# Minibinder replacements against an Agrococcus 2'-5' RNA ligase family protein

Target sequence: MGVERRRWCVAAMLAPIRPGASFPRAAWPAHVTLASNLRVDDPDALPAVVDRALRGAGSLDARIGRMAWFGERGGVPVLLVASPGIERAHERLATALVRQPGFAADAPRHWRSGYRAHLTLGPAVVPPSGAWLTVACVAIVRLEGPQADVESVLAPPDRD

Starting binder: MEMTEEERREMLKERLEELIAEIMEKGEEARRTGDPEIIREVMELKREAQEIMEELAADDPEPF

Modelled complex:
């Protein structure tokens, strides 16, 4: 039997959130995932790795695009988002994270060229009224069964 | 003729797509104008969208 390592996500949050916050995995606060469902041998290294990867990405602000249906059953409504900074952040994260000892991603085909930046909608995340999303912070989130726990919070990269 | 569960699900998804498009369009207008009538219309659309999302989430309870 293998030892199950915890899964992590790196998410651009659309509102401030603090380390130690916890929420159901089915009811995340509004966010755009930058790097999904990954494992590494040394998660204590993640804040420094992620922070370094985010530098140089530019503003993560995004334009809201069309709606799409995600999920294995096609039941997850999302809004696609357009952001050169988010695309760069994801690519920089993918490059940095693949070098971490023990790196694995649950769905690697959705990384890099398969990455589709989006805002997941749900009962707690109503459609925004405007065309722009502003990223308040970047969270490193630990997945714990039905719960998601915010381990670290980083400032978004500079807007230049 | 009674609608199947699959047919109802597809109808709800189609309605949600329409609602989200209208919310975004009218939301832009509401923000630009501050018109309380338009703001109220947007709030009603959001409530309907939320009800639909609640029903659809019962069938797919674990989003990404």
């Amino acid at each position: 039997m293998g030892v199950e390592r915890r899964r992590w996500c790196v998410a651009a949050m659309l509102a401030p959130i603090r380390p130690g916050a916890s929420f159901p995995r089915a009811a995340w606060p509004a966010h755009v995932t930058l790097a999904s469902n990954l494992r590494v041998d040394d998660p204590d290294a993640l804040p420094a790795v992620v922070d370094r990867a985010l530098r140089g990405a530019g503003s993560l602000d995004a334009r809201i695009g069309r709606m799409a249906w995600f999920g294995e059953r096609g039941g997850v409504p999302v809004l696609l988002v357009a952001s050169p900074g988010i695309e760069r952040a994801h690519e920089r994260l993918a490059t940095a994270l693949v070098r971490q000892p023990g790196f694995a991603a649950d769905a690697p085909r959705h990384w890099r060229s398969g990455y589709r930046a989006h805002l997941t909608l749900g009962p707690a995340v109503v459609p925004p009224s405007g065309a722009w999303l502003t990223v308040a912070c970047v969270a490193i989130v630990r997945l714990e069964g039905p719960q998601a726990d915010v381990e670290s919070v980083l400032a978004p990269p500079d807007r230049d | 003729m009674e609608m199947t569960e699959e047919e109802r699900r597809e109808m709800l998804k189609e309605r949600l797509e329409e609602l989200i498009a209208e919310i975004m369009e009218k939301g832009e207008e509401a923000r630009r104008t501050g018109d309380p009538e338009i703001i109220r219309e947007v709030m009603e659309l959001k409530r309907e969208a939320q009800e639909i999302m609640e029903e659809l989430a019962a069938d797919d309870p674990e989003p990404f």

All structures and outcomes here are computed predictions, and none has been confirmed by experiment.

## Trial 1: Pro63 to Thr

Pro63, in the binder's tail, rests on target Val76. Once Thr is introduced, the predicted interaction stays about the same. Thr hydrogen-bonds to target Arg25 and Asn37 and touches Trp28 and Leu143, but losses along the binder's helices may offset this. Pro stays.

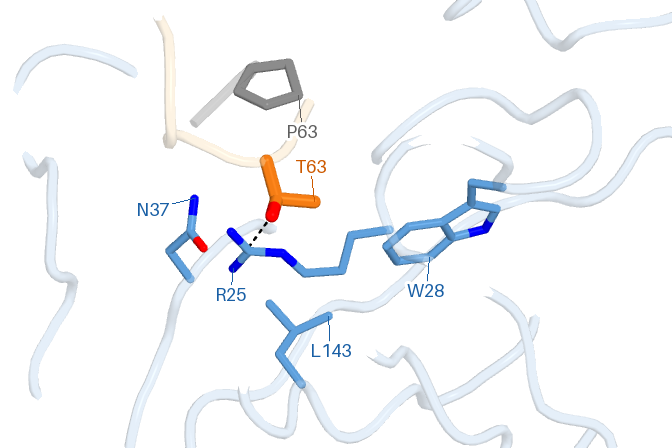
Pro63 (old side chain, gray) to Thr (new, orange) near target Arg25, Trp28, Asn37 and Leu143 (blue), with the old binder overlaid on the new pose. The close-ups each come from a single predicted structure, whose polar contacts are dashed; some don't hold up in repeat predictions, and the text doesn't count them.

## Trial 2: Glu17 to Ala, Ile23 to His, Val42 to Ile, Glu54 to Asp

In the first helix, Glu17 lies against target Met67 and hydrogen-bonds to Trp69, while Ile23 touches target Pro127. In the second, Val42 grazes target Ser129 and Glu54 meets Pro123. In the modelled complex, this variant reduces affinity and is dropped. His23 bonds to the target backbone, but Ala17 loses Trp69, and Ile42 and Asp54 make no lasting contact. The shortened side chains may be responsible.

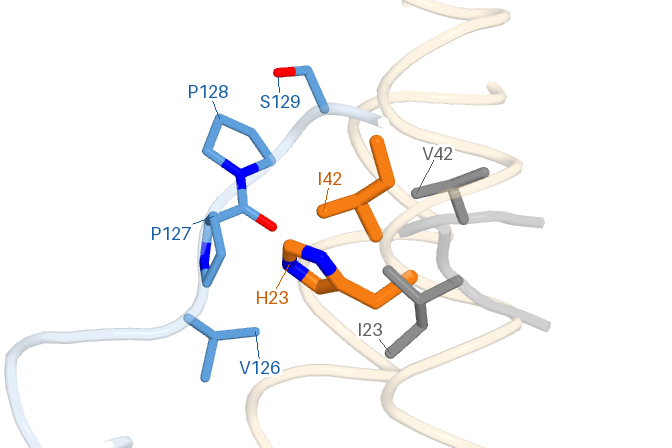
Ile23 to His and Val42 to Ile near target Val126 through Ser129.

## Trial 3: Lys46 to Thr

Lys46, in the second helix, hydrogen-bonds to target Ser129. Its replacement is classed as improving predicted affinity, and Thr46 enters the working design. Thr packs against target Val126, and binder Met53 gains Pro123. A short, branched side chain probably suits this largely nonpolar loop better than a long, charged one.

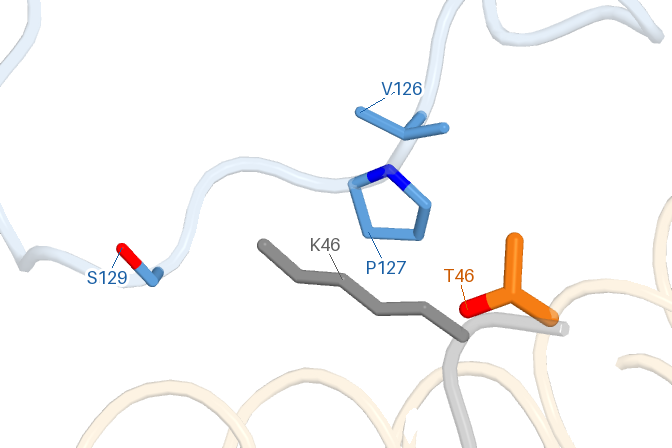
Lys46 to Thr near target Val126, Pro127 and Ser129.

## Trial 4: Leu16 to Thr, Ile20 to Val, Leu56 to Ser, Glu62 to Ala

Binder Leu16, Ile20 and Leu56 together cover target Met67, Trp69, Pro77, Leu121 and Pro127, while Glu62 has no stable partner. Our model suggests that these replacements hinder recognition, so none is kept. Val20 retains its partners and Ala62 has none. Thr16 touches only Trp69, and Ser56 trades that ring for a backbone hydrogen bond, so lost hydrophobic cover is the likely cost.

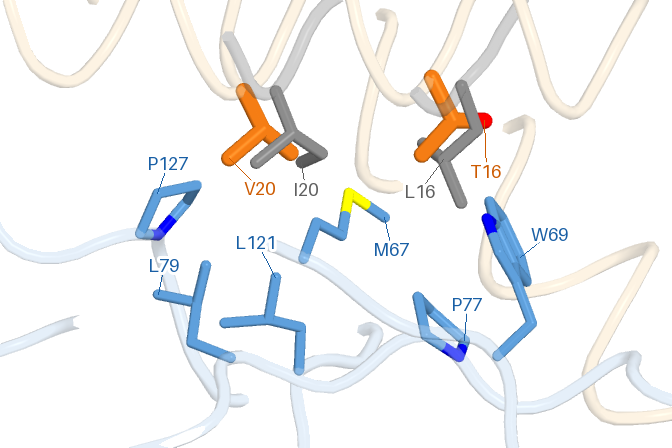
Ile20 to Val and Leu16 to Thr near target Met67, Trp69, Pro77 and Leu121.

## Trial 5: Glu5 to Arg

Glu5, near the binder's N-terminus, has no lasting target contact. With Arg introduced, the predicted interaction is essentially unaltered, and Glu stays. Arg also finds no partner, which probably explains why reversing the charge matters little.

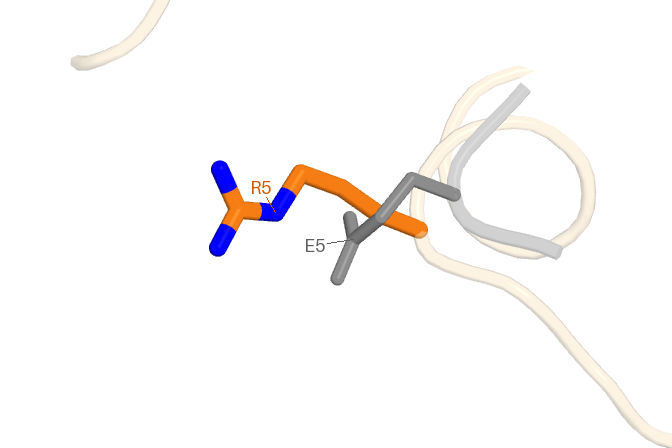
Glu5 to Arg, with no target residue close enough to show.

## Trial 6: Asp60 to Ala

Asp60, in the tail, hydrogen-bonds to the backbone of target Arg73 and Gly75. The variant is affinity-neutral in the computed complex and is not adopted. Ala loses those bonds, and binder Pro63 leaves Val76. The bonds may be worth little because water can satisfy the same groups.

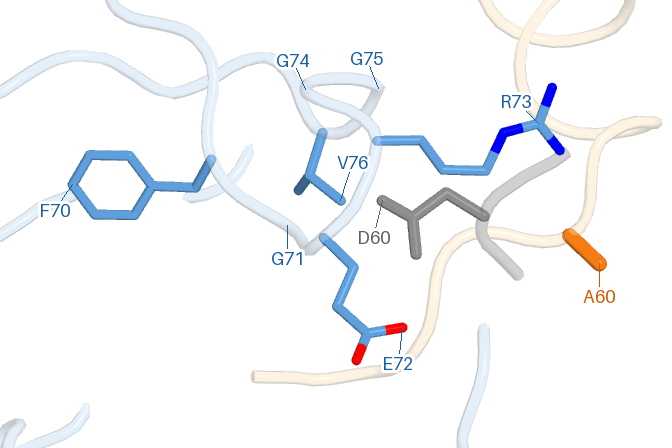
Asp60 to Ala beside target Phe70 through Val76.

## Trial 7: Lys13 to Arg, Arg31 to Asp

Binder Lys13 lies on target Trp69 and hydrogen-bonds to the Gly74 backbone, while Arg31 brushes target Ser129 and Gly130. Predicted affinity is classed as about unchanged, so the working design stands. Arg13 keeps the ring contact without the bond, and Asp31 bonds to Ser129, plausibly an even exchange.

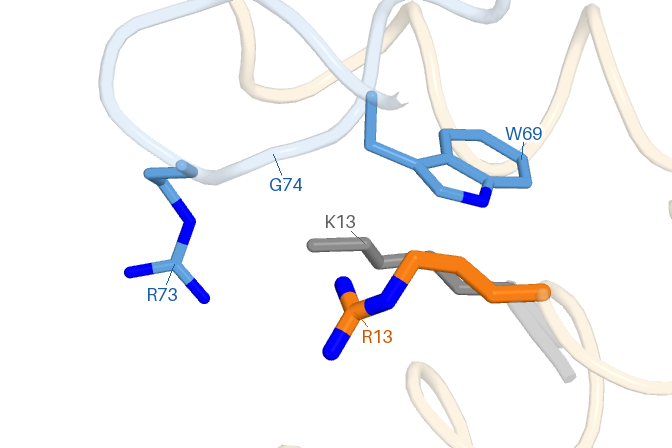
Lys13 to Arg near target Trp69, Arg73 and Gly74.

## Trial 8: Arg9 to Lys, Ile20 to Glu, Glu54 to His, Asp60 to Gly

Binder Arg9 and Asp60 hydrogen-bond to the target's Arg73 loop. Ile20 contacts target Met67, Leu121 and Pro127, and Glu54 touches Pro123. Our model suggests that this set severely hinders recognition, and it is discarded. The binder shifts, Lys9 and Gly60 disengage, and His54 moves to target Leu121 and Gly122. Glu20 keeps only Met67. Its charge on a hydrophobic patch is a plausible cause, though untested alone.

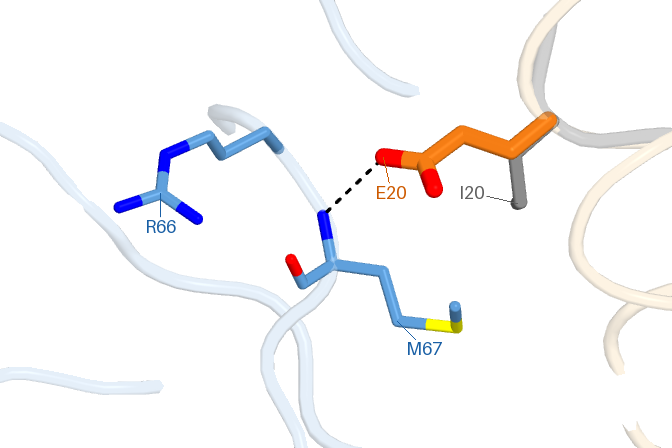
Ile20 to Glu near target Arg66 and Met67, with the old binder overlaid on the new pose.

## Trial 9: Glu5 to Arg, Ile20 to Val

Binder Glu5 sits outside the interface, and Ile20 meets target Met67, Leu121 and Pro127. Once both replacements are introduced, the predicted interaction strengthens, and both join the working design. Arg5 remains unpartnered and Val20 keeps the same neighbours, so the contacts do not explain the gain. Since Arg5 alone was neutral, the smaller Val may fit better.

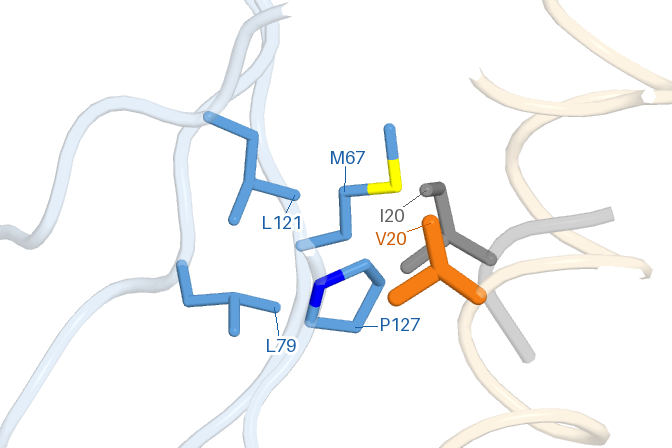
Ile20 to Val among target Met67, Leu79, Leu121 and Pro127.

## Trial 10: Arg9 to Met, Lys13 to Arg

Binder Arg9 and Lys13 hydrogen-bond to the backbone of target Arg73 and Gly74 respectively, and Lys13 also covers Trp69. The pair reduces affinity in the modelled complex and is not kept. Arg13 holds Trp69, but both bonds disappear, as does binder Asp60's bond to Gly75. A looser hold on this loop may explain the decline.

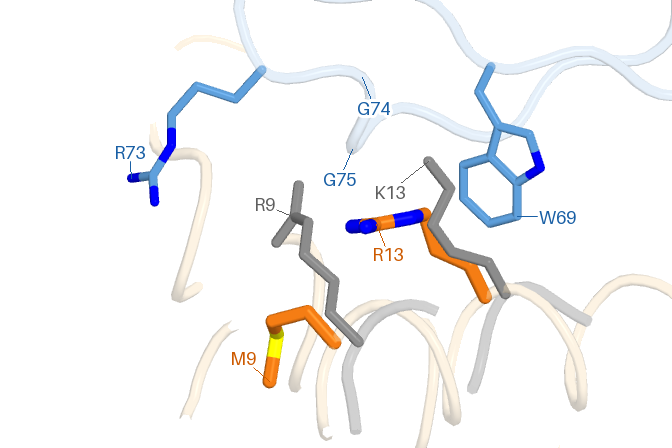
Lys13 to Arg and Arg9 to Met near target Trp69, Arg73 and Gly74.

## Trial 11: Leu16 to Met

Binder Leu16 nestles against target Met67, Trp69 and Pro77. Predicted affinity with Met is classed as compromised, so Leu stays. Met reaches the same residues, but the second helix loses packing on target Pro123 and Val126. The longer, unbranched side chain may change how the helices sit.

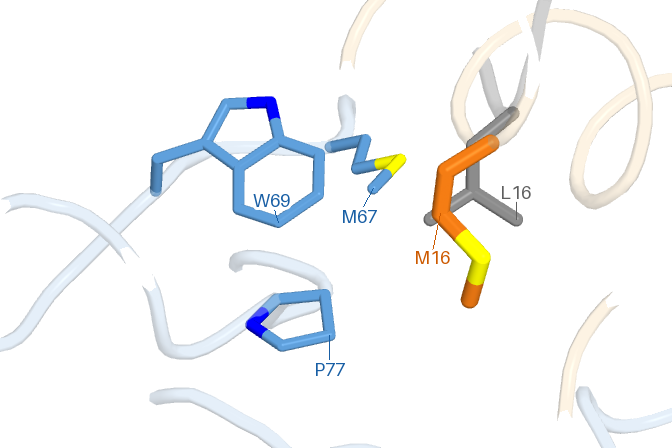
Leu16 to Met against target Met67, Trp69 and Pro77.

## Trial 12: Lys13 to Ser

Binder Lys13 stretches over target Trp69 to the Gly74 backbone. Our model suggests that Ser greatly hinders recognition, and Lys stays. Ser still touches Trp69 but misses Gly74, while binder Arg9 loses Arg73 and Val20 loses Leu121. Arg also lacked the Gly74 bond in the neutral trial 7, so length or positive charge probably matters more than that bond.

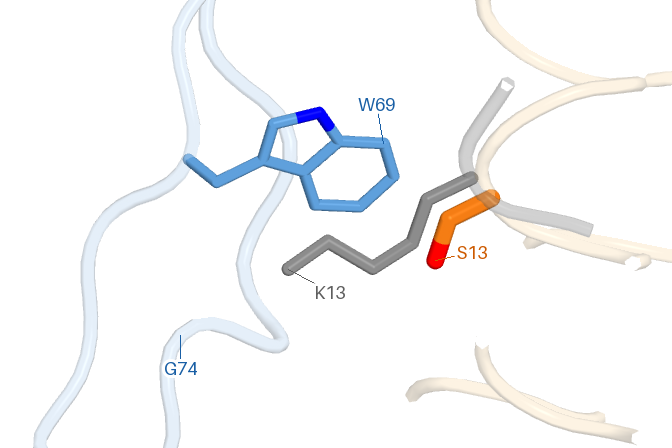
Lys13 to Ser near target Trp69 and Gly74.

## Trial 13: Leu16 to His, Gly27 to Thr, Gln50 to Ser, Asp59 to Trp

Binder Leu16 sits on the target's Met67 patch, and Gly27 skims Ser129. Gln50 engages target Pro123 and Val126, and the Asp59 backbone bonds to Arg73. With these replacements introduced, the predicted interaction weakens sharply, and they are dropped. The binder cannot be placed reliably, so its new contacts are unknown. A polar His in hydrophobic surroundings is one possible cause.

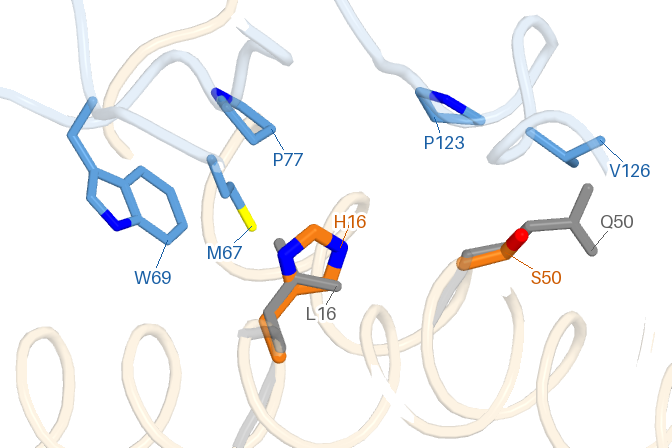
Leu16 to His and Gln50 to Ser, overlaid on the earlier pose near target Met67, Trp69, Pro123 and Val126.

## Trial 14: Arg9 to Tyr, Glu54 to Asp

Binder Arg9 hydrogen-bonds to the target Arg73 backbone, and Glu54 rests on Pro123. This variant lowers affinity in the computed complex and is set aside. Asp54 keeps Pro123, but Tyr9 only skims the Arg73 loop, and binder Asp59 loses its bond there. Weaker anchoring of that loop may contribute.

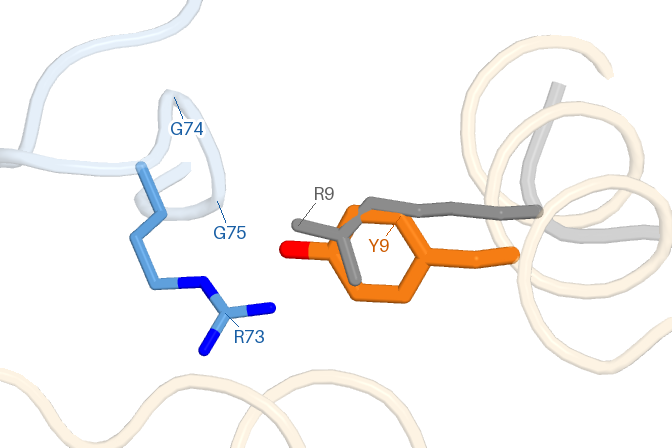
Arg9 to Tyr near target Arg73, Gly74 and Gly75.

## Trial 15: Arg9 to Met, Lys13 to Arg, Met53 to Ile, Asp60 to Ala

Binder Arg9, Lys13 and Asp60 hydrogen-bond to the target backbone from Arg73 to Gly75. Met53 contacts target Pro77 and Leu121 through Pro123. Predicted affinity is classed as improved, and all four enter the working design.

Those bonds vanish, Arg13 stays on Trp69, and Ile53 keeps Leu121 and Gly122. The binder shifts, bringing its Ile23 and Met24 onto the target's Ser129 loop, while its Leu16 and Val20 lose some packing. Met9 with Arg13 was unfavorable in trial 10 and Ala60 was neutral earlier, so branched Ile53 may enable the new seating, though it is not tested alone.

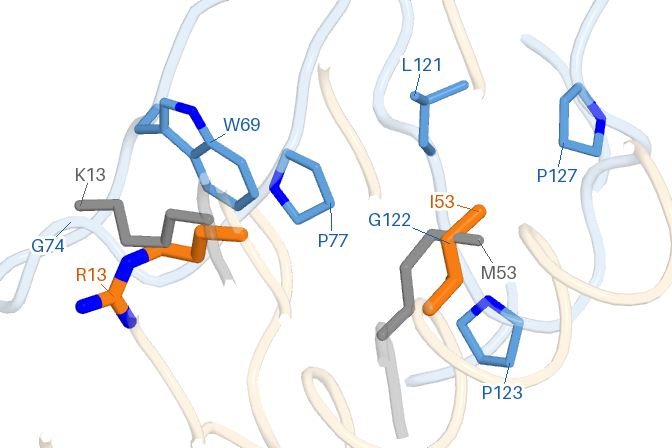
Met53 to Ile and Lys13 to Arg near target Trp69, Leu121, Gly122 and Pro123.

## Trial 16: Met24 to Ile, Glu28 to Ala

Binder Met24 packs against target Ile64 and Ser129 through Ala131, while Glu28 grazes Ser129. Our model suggests that the pair hinders recognition, so neither is kept. Ala28 still grazes Ser129, but Ile24 only brushes its neighbours, probably lacking Met's reach.

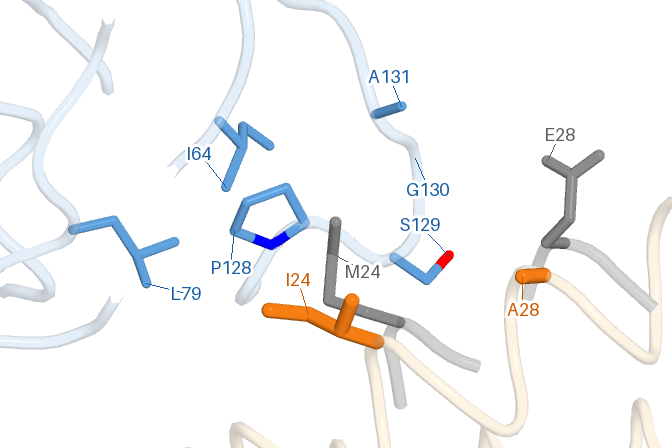
Met24 to Ile and Glu28 to Ala near target Ile64 and Pro128 through Ala131.

## The final design

The best design, from trial 15, carries Arg5, Met9, Arg13, Val20, Thr46, Ile53 and Ala60. Its interface is modelled with confidence, and it is predicted to bind far better than the start.

Final binder: MEMTREERMEMLRERLEELVAEIMEKGEEARRTGDPEIIREVMELTREAQEIIEELAADAPEPF

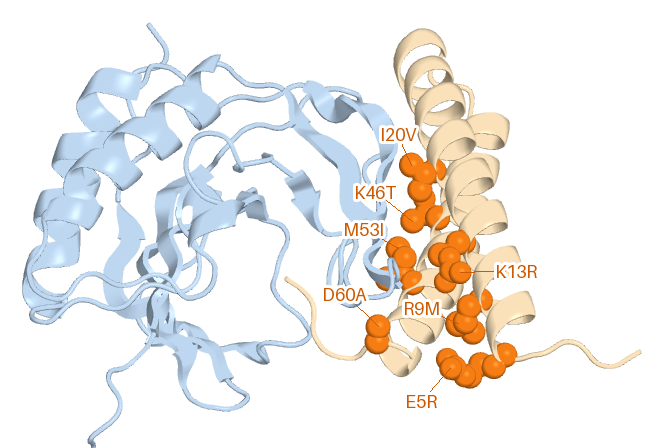
The final complex, with the target pale blue, the binder pale orange and side chains that differ from the start as orange spheres.

## What the predictions favor

The predictions favor hydrophobic cover of target Met67, Trp69 and Pro77 by binder Leu16, Val20 and Leu56. They also favor a long, basic residue at binder position 13 over Trp69, with binder Glu17 hydrogen-bonding to the ring.

Along the target's Leu121 to Ala131 loop, the favored design uses compact, branched Thr46 and Ile53 and the longer Met24, which also reaches target Ile64. Binder hydrogen bonds to the Arg73 loop appear dispensable only in some combinations.

The predictions argue against Ser13 and Met16 in the binder. On evidence from combined replacements only, they also disfavor polar residues at binder positions 16, 20 and 56, and shorter ones at 17, 24 and 54.